Client: What surface does this minibinder cover?

Consultant: It lies across a patch of strands and loops on ketohydroxyglutarate aldolase from Cyanophyceae, where hydrophobic side chains are flanked by acidic ones. The binder's first two helices make most of the contact. All structures and binding effects here are computed estimates that experiments would have to confirm.

Client: The target sequence is: MSKINVSVSLDDEHIDQILEVAHNLESAGMKVENMMSGIGVLTGSCDSEKIEVLARVEGVSAVEPERRVQIAPPESEIQ

The starting binder is: NYQEFSNKELAKLFDKIAQRVIRKVEKKLKGKKKLAKKIVKKIKKILRFIFRFYARKGLPISLEELEEIEEKIEEEFVELQ

The two are predicted to dock like this:
Amino acid sequence: MSKINVSVSLDDEHIDQILEVAHNLESAGMKVENMMSGIGVLTGSCDSEKIEVLARVEGVSAVEPERRVQIAPPESEIQ
Amino acid sequence: NYQEFSNKELAKLFDKIAQRVIRKVEKKLKGKKKLAKKIVKKIKKILRFIFRFYARKGLPISLEELEEIEEKIEEEFVELQ
Repeated sequence: MSKINVSVSLDDEHIDQILEVAHNLESAGMKVENMMSGIGVLTGSCDSEKIEVLARVEGVSAVEPERRVQIAPPESEIQ
Repeated sequence: NYQEFSNKELAKLFDKIAQRVIRKVEKKLKGKKKLAKKIVKKIKKILRFIFRFYARKGLPISLEELEEIEEKIEEEFVELQ
């Protein structure tokens, strides 16, 4: 349906095999945009309905939809 | 002064930390390739865990905190052999 940004974490056994897992993720419907081999993470996008399919790809330990970390002055933190 | 980070941007920051620390480990343990590989794998797993901790909960992190993480990893794996 709609495209979402995701991060995919490799499992311990595939942390050094990022290219192989990236290929399989692309076959499963992920557009792989970045490969962070130093931490075993891939980023990119997919249709939101593909999250469970991506999670079942060999070598994947987690698929997490993008969250934004925003640090604005909290409304409850009055100076 | 914090700004909004995406998971992609946070992952890039952690990946840069990993690359710097791994380079130092491999240089220091030149000639001890099996040991260096074990340590490098531990560093990757630790940084992956910390990245996921912040990314999953949307927790704030500063550039100062990232620097502190890098220094602690270096102390553990590069300086204390």

With that as the baseline, what does F51M do?

Consultant: It is computed to be unfavorable. Phe51, on binder helix 2, rests against target Ile39 and Val41, whereas methionine only grazes Ile39. The broad ring probably covers this hydrophobic spot better.

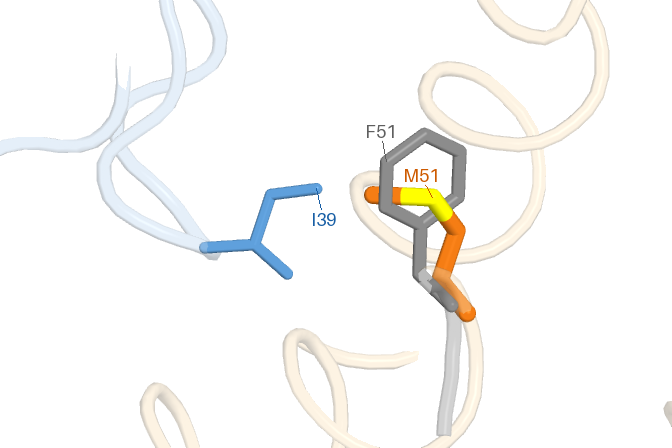
F51M beside target Ile39, with the old side chain gray, the new one orange and target residues blue. The close-ups each come from a single predicted structure, whose polar contacts are dashed; the text follows the consensus of the predictions, so the two can differ.

Client: What about N7M, on helix 1?

Consultant: This change is computed to be favorable, and the mutant becomes the baseline. Asparagine leans on target Glu66. Methionine keeps that contact, reaches target Val6 and Ser7, and hydrogen bonds to Glu66 through its backbone. That seems to outweigh losing binder Arg56's salt bridge to target Glu64.

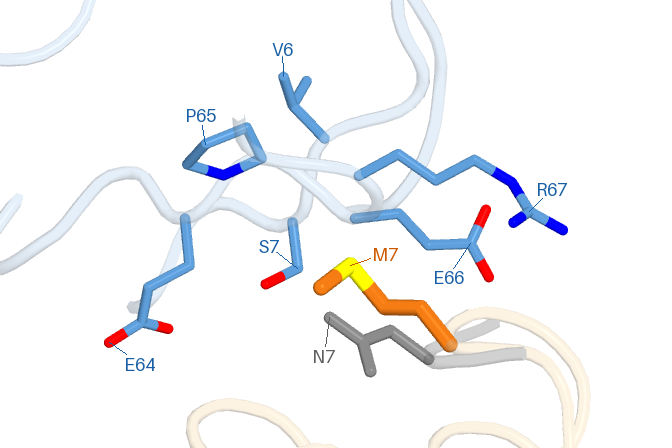
N7M among target Val6, Ser7 and Glu66.

Client: And K8R, I22N, K44N and F51K together?

Consultant: They are computed to be strongly unfavorable, with no reliable bound arrangement. In the baseline, binder Lys44 pairs with target Asp16 and binder Phe51 covers hydrophobic side chains, while the other two positions touch lightly. Removing that pairing and putting a charge in the ring's place could both hurt, but neither is isolated.

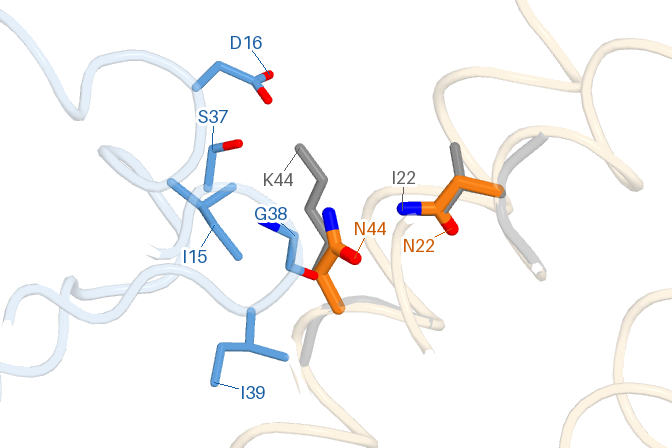
K44N and I22N, overlaid on the earlier pose, near target Ile15, Asp16 and Gly38.

Client: How do I22L, K41E, L47E and R48H fare?

Consultant: This mutant is computed to be highly unfavorable. Binder Lys41's salt bridge to target Asp16 gives way to neighboring negative charges. Histidine keeps binder Arg48's hydrogen bond to the target Leu10 backbone but loses its bridge to target Asp12. Binder Glu47 sits against hydrophobic target Ile39, and position 22 stays marginal. Charge mismatch is a plausible cause.

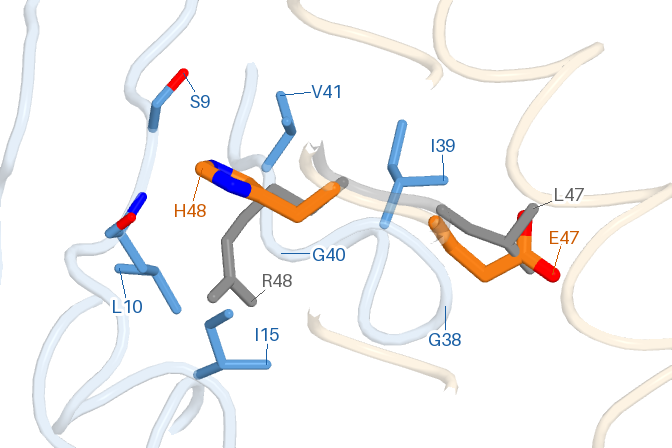
R48H and L47E near target Leu10, Ile15 and Ile39.

Client: What happens with A55L?

Consultant: It is computed to be unfavorable. This helix 2 alanine has no lasting target contact, and leucine merely brushes target Ser7, Glu64 and Arg67. The contacts don't explain the decline.

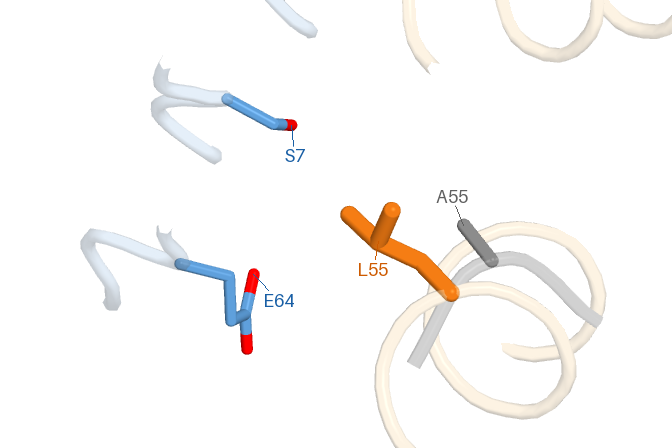
A55L beside target Ser7 and Glu64.

Client: Take K44L, L47I, R48M and F51Y.

Consultant: That set is computed to be strongly unfavorable. Binder positions 44 and 48 lose their salt bridges to target Asp16 and Asp12, and the bond to target Leu10 goes too. Binder Ile47 and Tyr51 both meet target Ile39, but such packing apparently cannot replace the polar contacts.

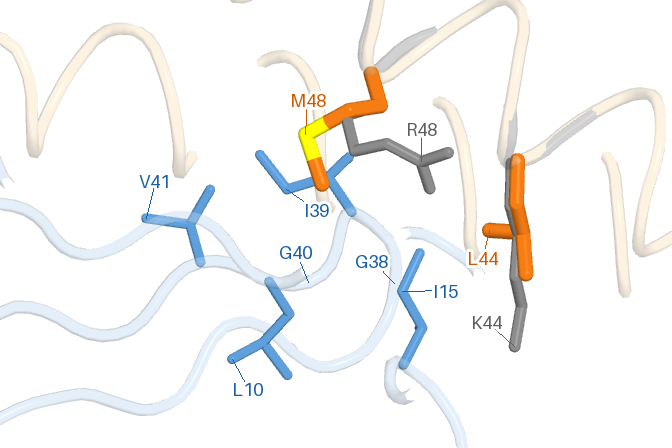
R48M and K44L near target Ile15, Gly38 and Gly40.

Client: And R48Y alone?

Consultant: Even alone, it is computed to be strongly unfavorable. Tyrosine still lies against target Ile39 and Val41 and hydrogen bonds to target Ser9, but arginine's links to target Asp12 and Leu10 disappear. This suggests the site needs the charged, hydrogen-bonding tip as well as bulk.

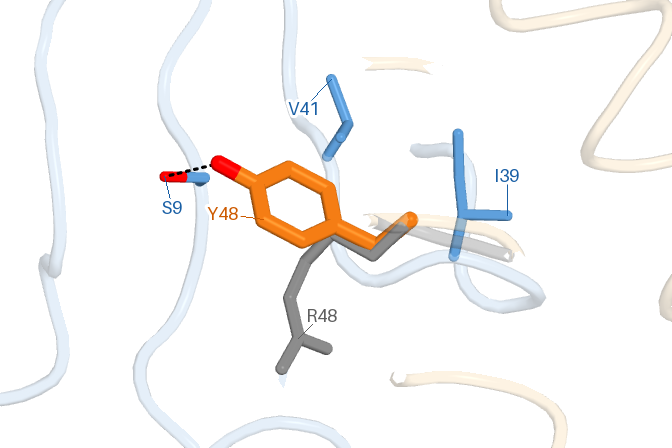
R48Y with target Ser9, Ile39 and Val41.

Client: What of D15S, A18N, R48F and F51V?

Consultant: The combination is computed to be very unfavorable, and no dependable complex emerges. It alters both helices where they meet the target stretch from Met36 to Val41, so the cause can't be assigned to one change.

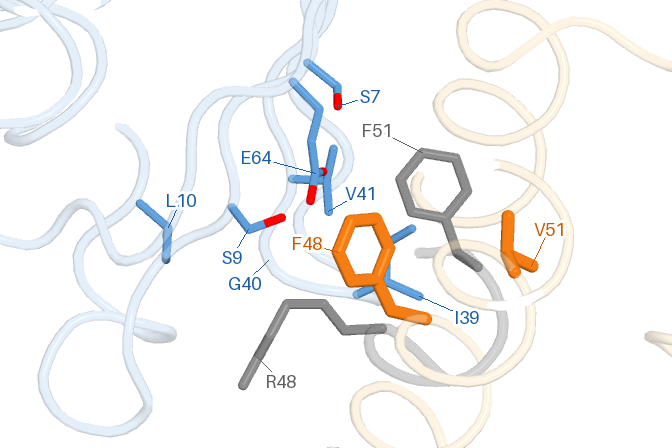
R48F and F51V, overlaid on the earlier pose, near target Leu10, Ile39 and Val41.

Client: What does D15V do?

Consultant: It is computed to be strongly unfavorable. Asp15, on binder helix 1, hydrogen bonds to the backbone of target Gly38. Valine touches target Met36, Gly38 and Ile39, but its side chain cannot accept a hydrogen bond. That bond likely helps position the helix against the loop.

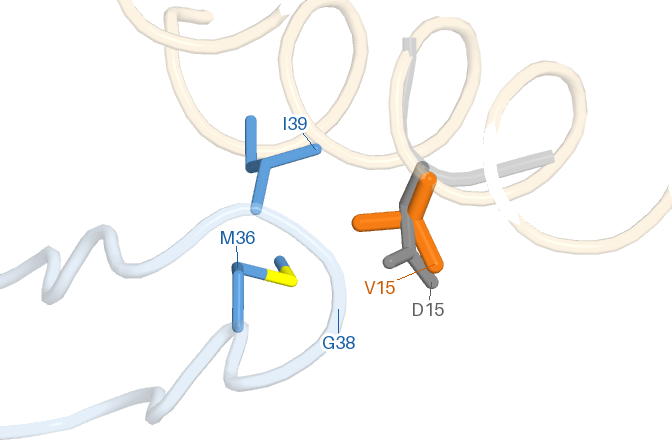
D15V against target Met36, Gly38 and Ile39.

Client: How about K30R, K41R, K45R and E74I?

Consultant: Together they are computed to be favorable, and all four enter the baseline. Binder Arg41 keeps lysine's salt bridge to target Asp16 and adds a hydrogen bond to the target Asp12 backbone. Binder Arg45 retains the bridge to Asp12, though binder Lys44 loses its own to Asp16. Positions 30 and 74 make no steady target contact. The added bond may help, but no change is isolated.

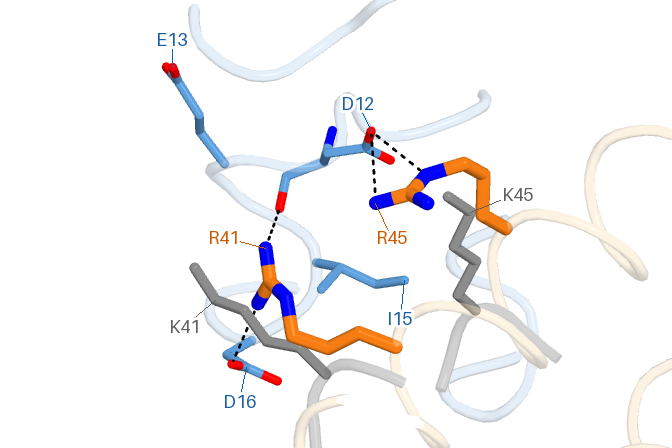
K41R and K45R near target Asp12 and Asp16.

Client: What about S6T?

Consultant: That change is computed to be unfavorable. Serine and threonine both skim target Glu66 from the loop before helix 1, and threonine also grazes target Arg68. These contacts offer no clear reason.

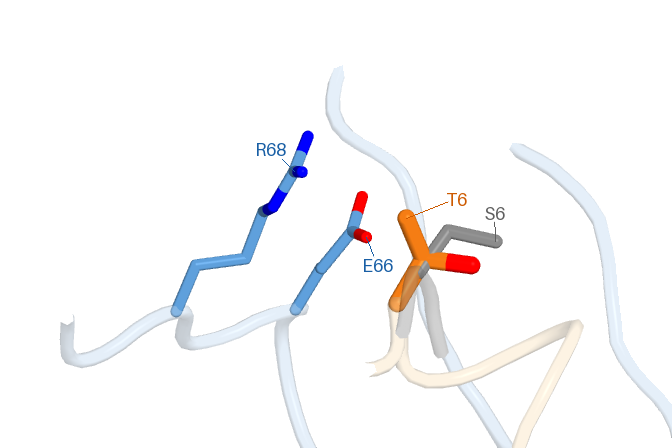
S6T near target Glu66 and Arg68.

Client: And E4L, in the same loop?

Consultant: It is computed to be neutral, so the baseline stands. Either side chain rests on target Val69, suggesting this contact doesn't need a charge.

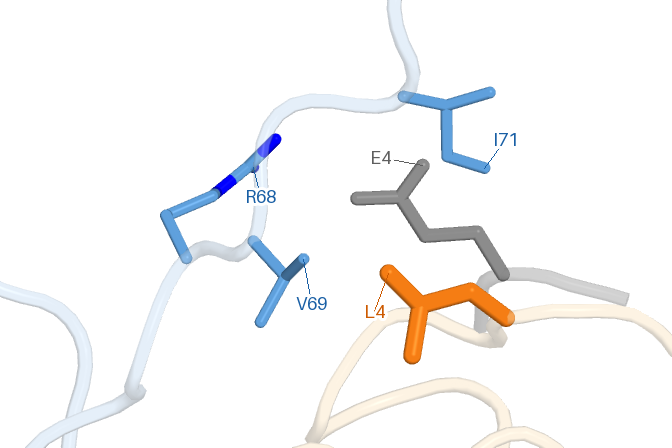
E4L near target Arg68, Val69 and Ile71.

Client: What comes of A11G, L47N, R48P and R52P?

Consultant: This mutant is computed to be strongly unfavorable and cannot be placed reliably on the target. It removes the arginines that pair with target Asp12 and Glu64, along with binder Ala11's side chain against target Met36. Prolines also lack the backbone NH that a helix uses, so helix 2 itself may suffer.

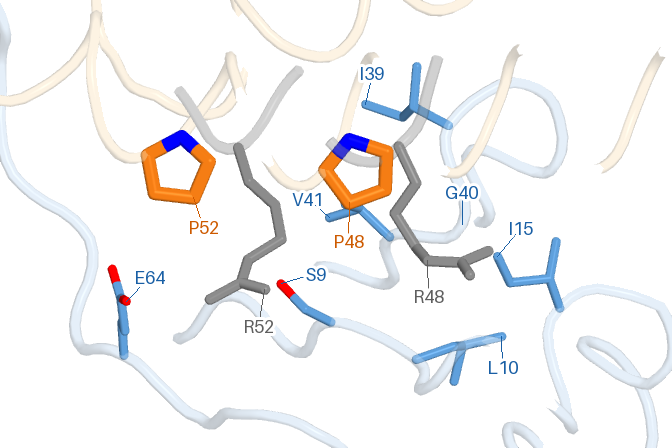
R48P and R52P near target Leu10, Val41 and Glu64.

Client: And R23K?

Consultant: The swap is computed to make little difference and isn't kept. Neither side chain steadily engages the target from this helix 1 position.

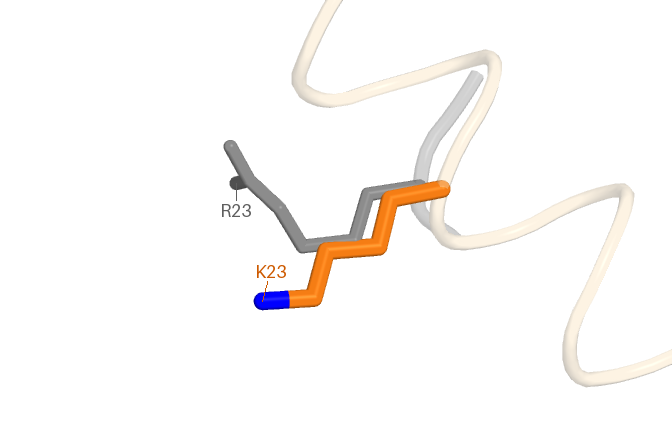
R23K, with no target residue close enough to draw.

Client: How do E4D, R52Y, G58V and L59E compare?

Consultant: They are computed to be highly unfavorable. Binder Arg52's salt bridge to target Glu64 is exchanged for tyrosine packing and a hydrogen bond to target Ser7. Binder Asp4 gains a bridge to target Arg68, while loop positions 58 and 59 hardly touch. The lost bridge or the loss of a flexible loop glycine could be responsible.

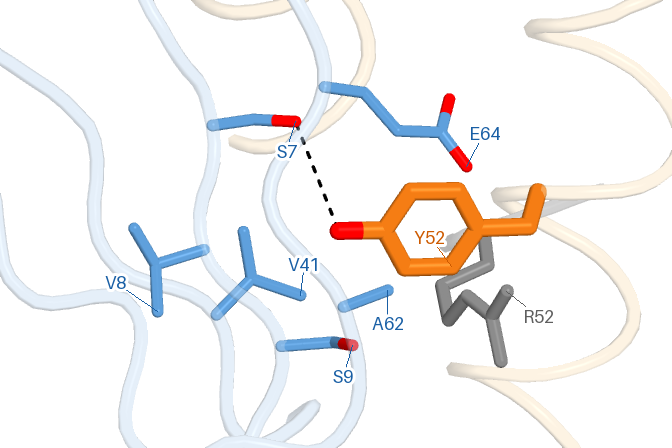
R52Y among target Ser7, Ser9, Val41 and Glu64.

Client: Consider M7F, R41V, R45Q and K57T.

Consultant: That set is computed to be strongly unfavorable. Phenylalanine touches target Pro65 but lacks methionine's contact with target Val6 and backbone bond to target Glu66. Binder Val41 and Gln45 give up the bridges to target Asp16 and Asp12, and position 57 stays peripheral. Losses on either helix may contribute.

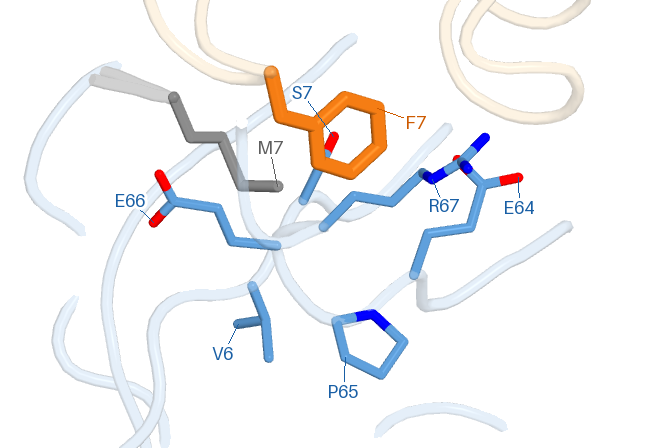
M7F near target Val6, Ser7, Pro65 and Glu66.

Client: What about A11I, R48N, R56D and K57Q?

Consultant: These changes are computed to be very unfavorable. Binder Asn48 keeps only a hydrogen bond to the target Ile39 backbone from arginine's network, and binder Asp56 brings negative charge near target Glu64. Those effects probably outweigh binder Ile11's new reach to target Val41. Position 57 loses just a faint contact.

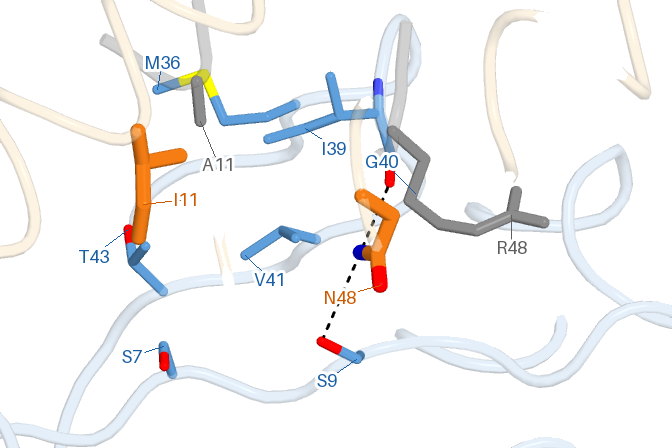
R48N and A11I near target Met36, Ile39 and Val41.

Client: And E4L, K8D, K12Q and A55L?

Consultant: Overall the mutant is computed to be neutral, leaving the baseline in place. Binder Asp8 trades lysine's contact with target Asn34 for a hydrogen bond to target Thr43, but sits near the like charge of target Glu33. Binder Leu4 leaves target Val69, binder Gln12 loosens against target Met36, and binder Leu55 touches lightly. Since A55L alone is unfavorable on the earlier baseline, something here may offset it.

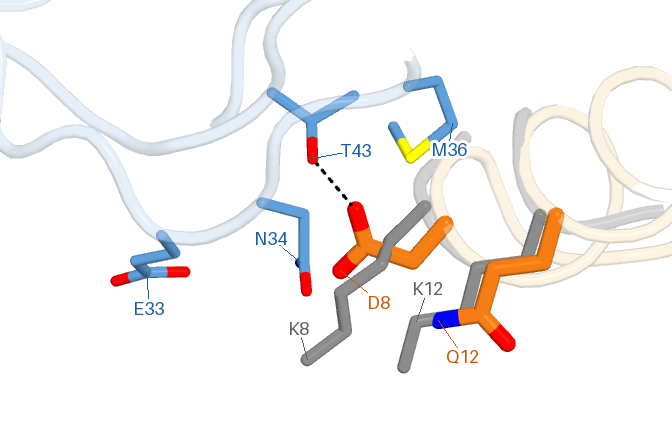
K8D and K12Q near target Glu33, Asn34, Met36 and Thr43.

Client: What does K12Q do by itself?

Consultant: It is computed to be neutral too, and isn't adopted. Glutamine lies against target Met36 as lysine does, so the charge at this helix 1 position seems dispensable.

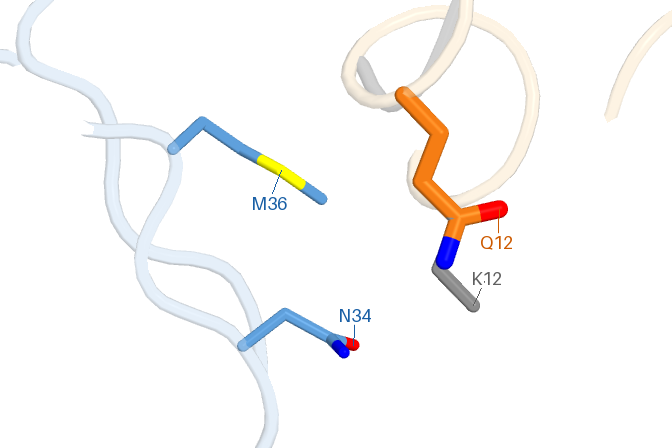
K12Q beside target Asn34 and Met36.

Client: Which design comes out best?

Consultant: The one carrying N7M, K30R, K41R, K45R and E74I. It is computed to be far more favorable than the start, with a confidently predicted interface.

Its sequence is: NYQEFSMKELAKLFDKIAQRVIRKVEKKLRGKKKLAKKIVRKIKRILRFIFRFYARKGLPISLEELEEIEEKIIEEFVELQ

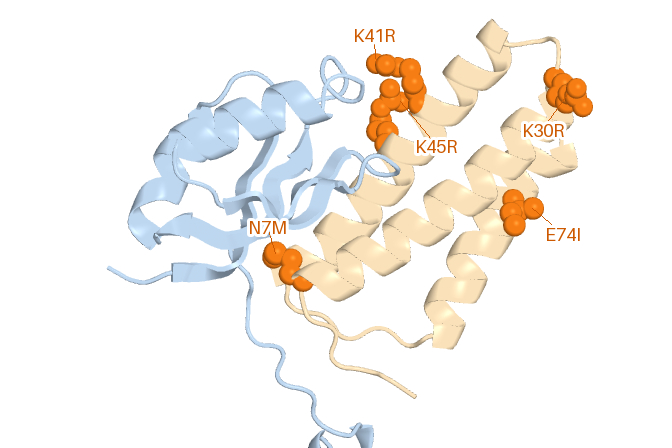
The whole complex, with the target pale blue, the binder pale orange and side chains that differ from the start as orange spheres.

Client: So what does this target want from a binder?

Consultant: The predictions favor a positively charged helix 2. Binder Arg48 is central, combining packing, bonds to the target backbone and a salt bridge to target Asp12; every mutant replacing it fares far worse. Arginines at binder positions 41, 45 and 52 pair with target Asp16, Asp12 and Glu64, though their support comes only from grouped changes. Phenylalanine at 51 suits target Ile39 and Val41.

On helix 1, they favor methionine at 7, reaching target Val6 and Ser7, and aspartate at 15, bonding to the target Gly38 backbone. Binder positions 4, 12 and 23 tolerate the single changes tried. The predictions argue against acidic residues on helix 2 facing the target's acids, prolines within that helix, and trading the hydrogen bonds and salt bridge at positions 15 and 48 for hydrophobic bulk.